Side-chain replacements in a minibinder against a DUF2017 domain-containing protein

The target was a DUF2017 domain-containing protein, with this sequence: MARRFESTRRGVTATLDDDERALLAGLMGEVAELLDDGTVPSEDPLEALVGTGGPTTPPSDPAVARLLPQGATDDPDAAREFRRLTEKGLRARKREALERARATLDRPGVFVLDPDEAHAWLVSLTDVRLVLAERLGLRTDDDAEQVLADAASRDPEDPRVWMASVYDFLTWLQESLVGALTARRGRPGR

The starting design was a 64-residue minibinder: SSDWLIARDGDYFIAYNKKTKEFLLFALSFSEEMKKVVREFIKKHPELKDDVLKFLKDKGYELD

Predicted starting complex, target first:
Amino acid sequence: MARRFESTRRGVTATLDDDERALLAGLMGEVAELLDDGTVPSEDPLEALVGTGGPTTPPSDPAVARLLPQGATDDPDAAREFRRLTEKGLRARKREALERARATLDRPGVFVLDPDEAHAWLVSLTDVRLVLAERLGLRTDDDAEQVLADAASRDPEDPRVWMASVYDFLTWLQESLVGALTARRGRPGR
Amino acid sequence: SSDWLIARDGDYFIAYNKKTKEFLLFALSFSEEMKKVVREFIKKHPELKDDVLKFLKDKGYELD
């Protein structure tokens, strides 16, 4: 039984049961796997040098494409060069955040996130939600609650009911984290 | 009964709607665990094998 994120003197706290921890760790691990660059790792410096020079086309997986920005330009050559220069680093930063957030789930009981861990969770929940929304076919701001209600009324065994409930859980969890972080920044002095 | 044919293991599943003829895949990545679930689905529904393989190919996945 999850409890919302709460602000404390030492950081942001949460309480998650074993099933919730396993679900979150699994989802974070899967997104981290998607963000592995997908090329064969090479310890050979010559092969790395002679290789394709990094990705010049958008990723084929639409979920990965949603996680990685395209560059805001009308020039296709500039957009391609932007991807080539930035994508590997962005993949690595997102993977690091996911692994850091996932590592906090190994702590037994109630856990406290320091500021770096809280930031890693915020980035990770955003990325997991984007991937799940893509897998669900949700448009931006489409209501997973509406999908859940419609599906459950027609067929209680509709698998979209469970997927939508997972998405709602992630949304609730992220909103509670944002709320806890906002409370820590506090009110203006007066 | 349900319009859905489903094979799942824990959080991972593949489902087929007999009415709409559409597949749904719940996995964020195409892991070895997910491949086992898909193979189980094909074993239960061998008449859908080619349709499953086409669905996976359209998503950029390979079962083998």

All structures and effects described here are unverified predictions from a structural model, not measurements.

The first mutant, L28S, was predicted to weaken binding relative to the starting design. The binder's L28 sat in a loop, with its side chain against target residues L27, E30, V131 and L132 and its backbone hydrogen-bonded to target E30 and R135. With serine there, the model could not place the binder reliably. Serine keeps the same backbone groups but is small and polar, so the loss probably came from leaving a largely hydrophobic patch unfilled. Leucine stayed.

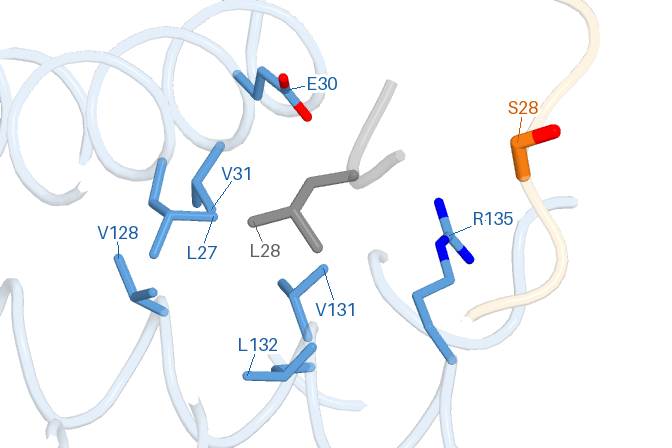
L28S, laid onto the earlier design's pose near target L27, E30, V131, L132 and R135, with the old side chain in gray, the new one in orange and target residues in blue. These views use one predicted model apiece and draw its polar contacts as dashes; the discussion ignores those that don't recur across predictions.

The replacement S29K, next along the same loop, left the prediction essentially unchanged. The binder's S29 had lain against target E30 and L34, with a hydrogen bond to target E33 and another from its backbone to E30. A lysine might seem a natural partner for these glutamates, but the mutant's position on the target was uncertain, so there was no evidence of a salt bridge. It was not kept.

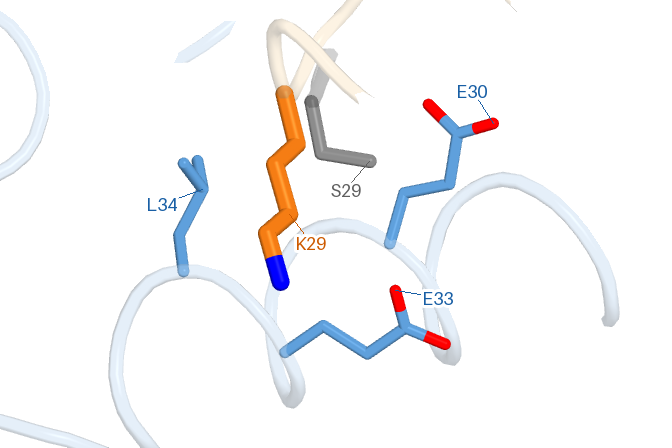
S29K beside target E30, E33 and L34.

E33K, in the binder's first helix, came out ahead in the prediction. Neither the old glutamate nor the new lysine made a lasting contact with the target, so the contacts did not explain the gain. Reversing the charge may have suited the acidic target surface around E30, or the binder's own helix, but both ideas are guesses. This mutant became the best design so far.

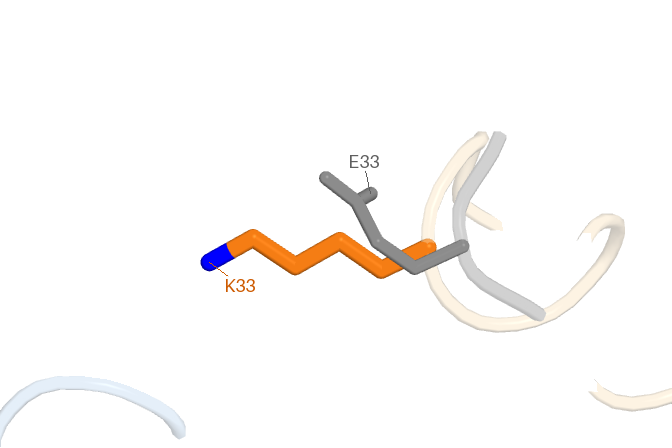
E33K on the binder, with no target residue close enough to be drawn.

W4F was predicted to diminish binding sharply. On the binder's first strand, W4 had rested against D158 and P159 of the target, where a loop runs into a helix. The phenylalanine mutant had no dependable bound arrangement. Aromatic rings stack well on proline, but phenylalanine is smaller than tryptophan and lacks its hydrogen-bonding NH, and either difference could have mattered. Tryptophan was retained.

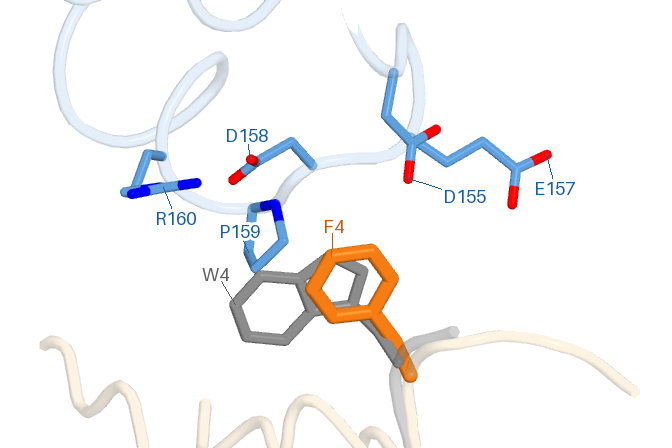
W4F, laid onto the earlier design's pose, with target D155, E157, D158, P159 and R160.

On the binder's third strand, L24K ranked far lower than the best design so far. The leucine had touched target P159 and R160, and with lysine the model no longer settled on a complex. A likely reason is that lysine brought a positive charge close to the target's arginine, at a spot where it would also be partly shielded from water. The replacement was discarded.

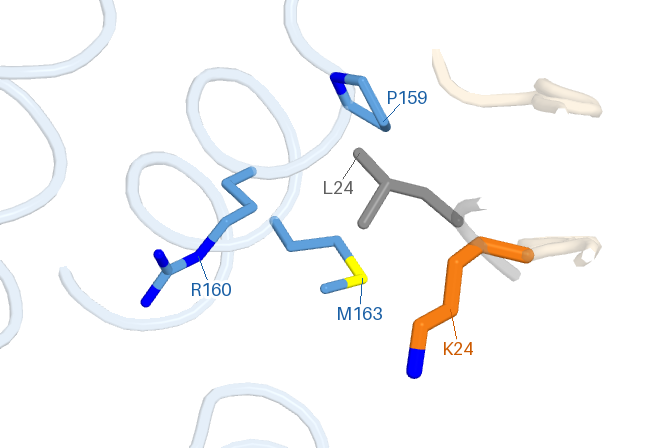
L24K near target P159, R160 and M163.

The mutant F26M was expected to hurt binding. The binder's F26, further along the third strand, had nestled among target L132, W162, M163 and V166, a hydrophobic cluster formed by neighboring helices. How the methionine version would bind was unclear. Methionine is also hydrophobic, so the result suggested that this site prefers a broad, rigid ring to a flexible chain. F26 remained.

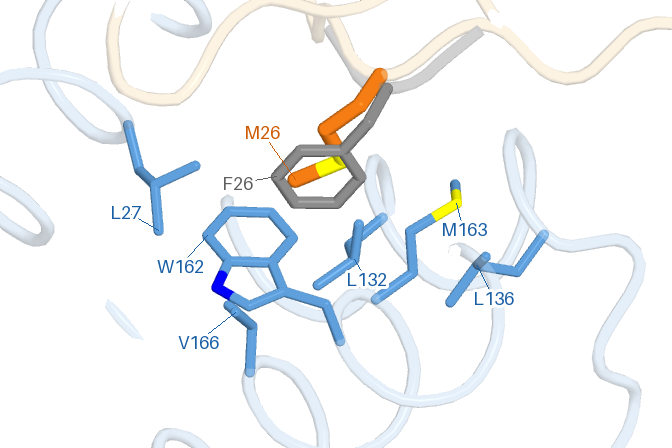
F26M among target L27, L132, L136, W162, M163 and V166.

Y61F made no real difference to the ranking. In the best design so far, the binder's loop residue Y61 only grazed target R135, although it had been hydrogen-bonded to it in the starting design. Phenylalanine lay against that arginine, and the binder's L28 picked up a contact with target V31. The tyrosine hydroxyl therefore seemed dispensable, but removing it brought no advantage, and the mutant was not carried forward.

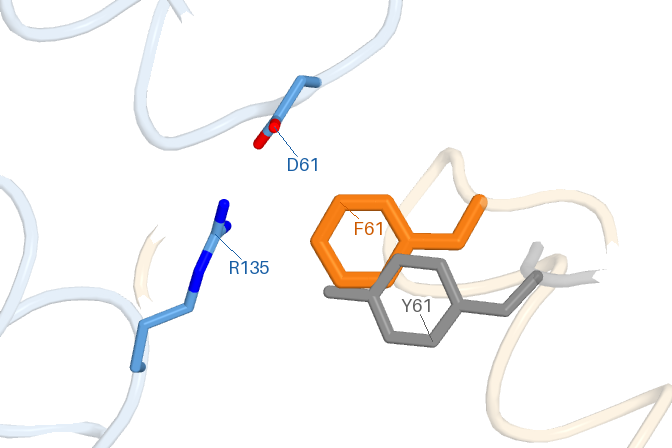
Y61F with target R135 and D61.

With D11E, the design came out about level in the prediction. The aspartate, in a binder loop, had touched target L23. The longer glutamate met target G26 instead, and its negative charge lay close to that of target E30. Trading one acid for another apparently moved the contact without improving the chemical match, so aspartate stayed.

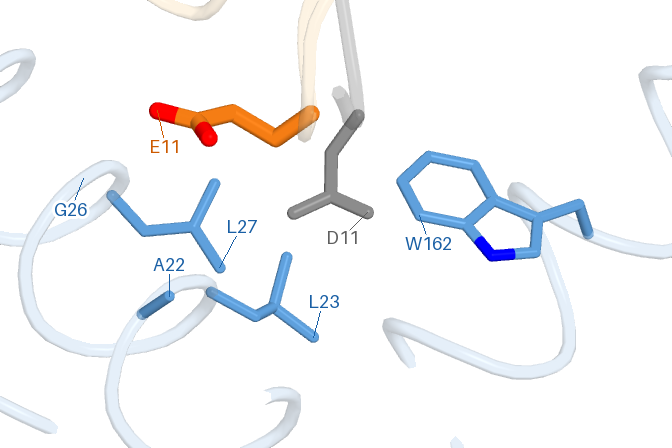
D11E near target A22, L23, G26, L27 and W162.

L28S was then tried again, now in the design carrying E33K, and was predicted to weaken binding greatly. As before, the binder's leucine had covered target L27, E30, V131 and L132, while its backbone bonded to target E30 and R135. Once more the serine mutant could not be positioned with any certainty. A loss in both backgrounds strengthened the inference that this loop relies on a hydrophobic anchor, and leucine was kept.

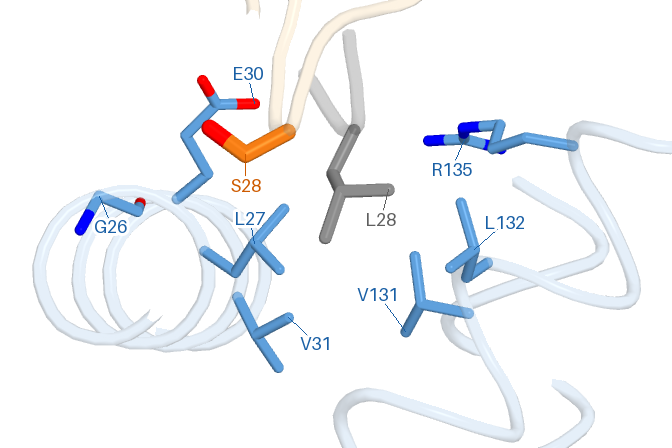
L28S in the E33K design, laid onto the earlier pose near target L27, E30, V31, V131, L132 and R135.

F13L, on the binder's second strand, was predicted to boost binding. Phenylalanine had touched target P159, W162 and M163, whereas leucine reached only P159. Elsewhere, the binder's D11 gained a contact with target L27 while coming near the like charge of target E30, and the binder's Y12 lost its hydrogen bond to that glutamate. These changes offered no clear account of the gain, though a smaller side chain may have let the binder's sheet sit more comfortably. F13L joined E33K in the best design so far.

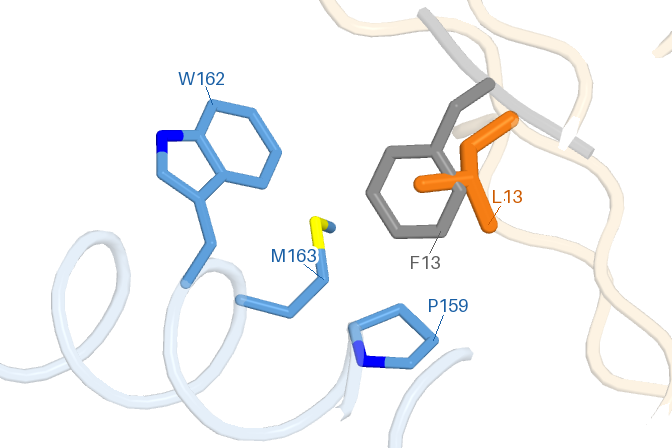
F13L facing target P159, W162 and M163.

The replacement R8S came out behind in the prediction. From the binder's first strand, R8 had lain against target W162. Serine made no persistent contact, and the binder shifted on the target. Arginine can lay its long chain and flat, charged end along an aromatic ring, so it may have helped to hold the binder's orientation in a way that serine was too short to reproduce. R8 was retained.

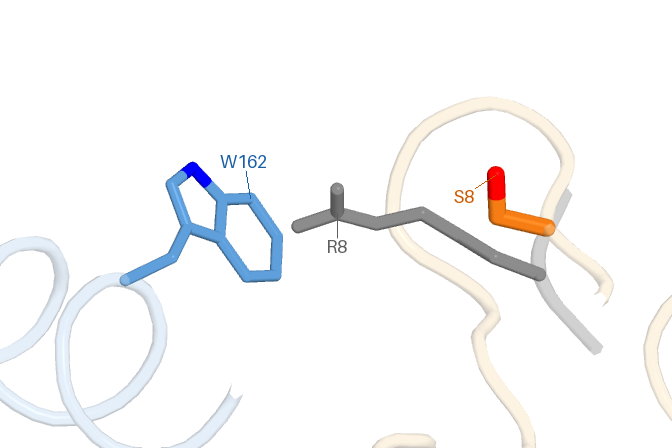
R8S next to target W162.

E22Q was expected to hurt binding badly. The binder's E22, on the third strand, had shown no consistent contact with the target, yet the glutamine mutant gave no trustworthy complex. The contacts alone did not account for this. Glutamine has nearly the same shape as glutamate but no charge, which pointed to a lost electrostatic attraction, perhaps to the nearby target R160. Glutamate stayed.

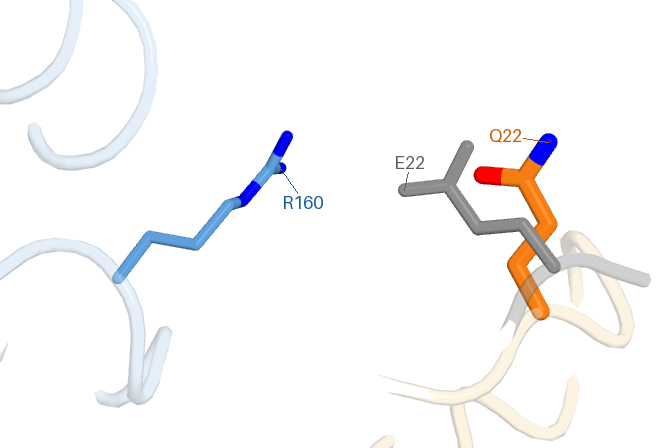
E22Q near target R160.

The mutant L28F ranked far lower than the best design so far. The binder's leucine had still been seated against target L27, E30, V131 and L132, with its backbone bonded to target E30 and R135, and the model found no convincing placement with phenylalanine. Together with the serine results, this suggested that the site selects for size and shape as well as hydrophobicity. A bulky ring may have pushed the loop away from its backbone partners. The replacement was dropped.

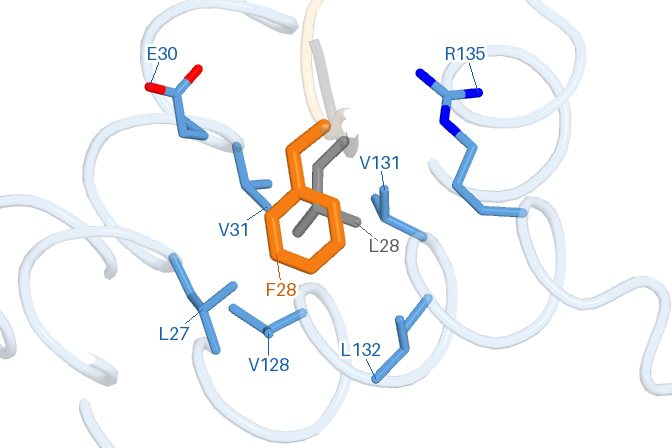
L28F, laid onto the earlier design's pose, with target L27, E30, V31, V128, V131, L132 and R135.

D11Y was predicted to strengthen binding. The binder's aspartate had touched target L27 and sat near the negative charge of target E30. Tyrosine spread across target L23, G26, L27, E30 and W162, and formed hydrogen bonds with E30 and with the backbone of G26 and L27. The binder's S2 also gained a hydrogen bond to target E157, and its F26 a contact with target V166. Glycine leaves room on a helix surface, and tyrosine plausibly filled that room while removing a repulsion that glutamate had kept. D11Y was added to the best design so far.

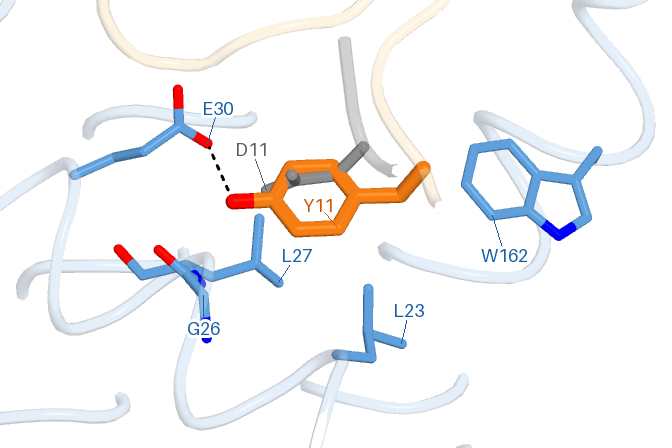
D11Y against target L23, G26, L27, E30 and W162.

L24A was expected to help binding. The binder's leucine had touched target P159, R160 and M163, while alanine touched only R160. Nearby, the binder's F26 gained a contact with target L27 and lost one with target L136, hinting at a small adjustment in its seating. Given the earlier result with lysine, this position seemed to suit a small, uncharged residue, perhaps because it let the strand settle against the target. The replacement was kept.

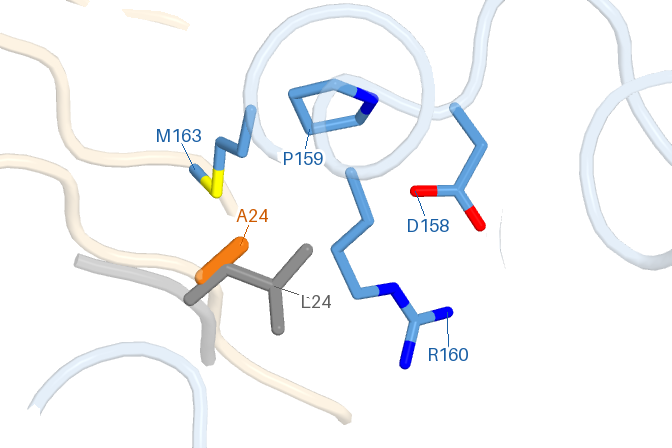
L24A near target D158, P159, R160 and M163.

The best design overall carried D11Y, F13L, L24A and E33K. It ranked far higher than the starting design, and its interface was predicted with confidence. Its sequence was: SSDWLIARDGYYLIAYNKKTKEFALFALSFSEKMKKVVREFIKKHPELKDDVLKFLKDKGYELD

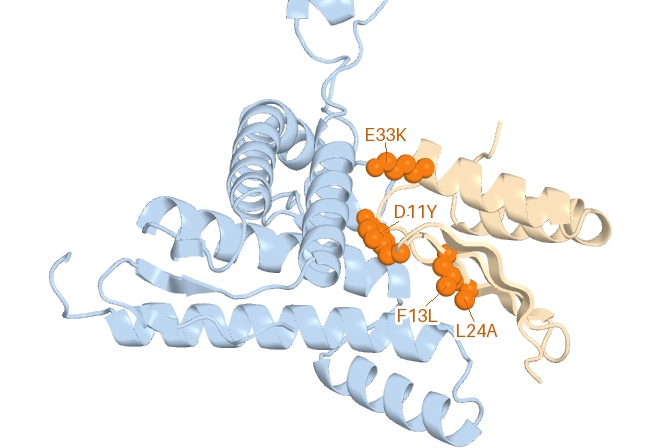
The final complex, with the target in pale blue, the binder in pale orange and the side chains that differ from the start as orange spheres.

Against this target, the predictions favored a hydrophobic center with closely fitted side chains: phenylalanine at binder position 26, against target L27, L132, W162, M163 and V166, and leucine at 28, against target L27, V131 and L132, with its backbone bonded to target E30 and R135. Beside these, they favored tyrosine over an acid at binder position 11, covering target G26 and hydrogen-bonding to E30, and arginine over serine at 8, near target W162. Around target P159 and R160, they favored tryptophan at binder position 4, the smaller leucine and alanine at 13 and 24, and glutamate at 22. In the final model, the binder's W4 also hydrogen-bonded to target D155, and its E22 formed a salt bridge with target R160. Lysine was preferred at binder position 33 without any steady contact, while the replacements tried at 29 and 61 changed little.

The predictions argued against serine or phenylalanine at binder position 28, methionine at 26, a smaller ring at 4, a positive charge at 24 and removal of the negative charge at 22.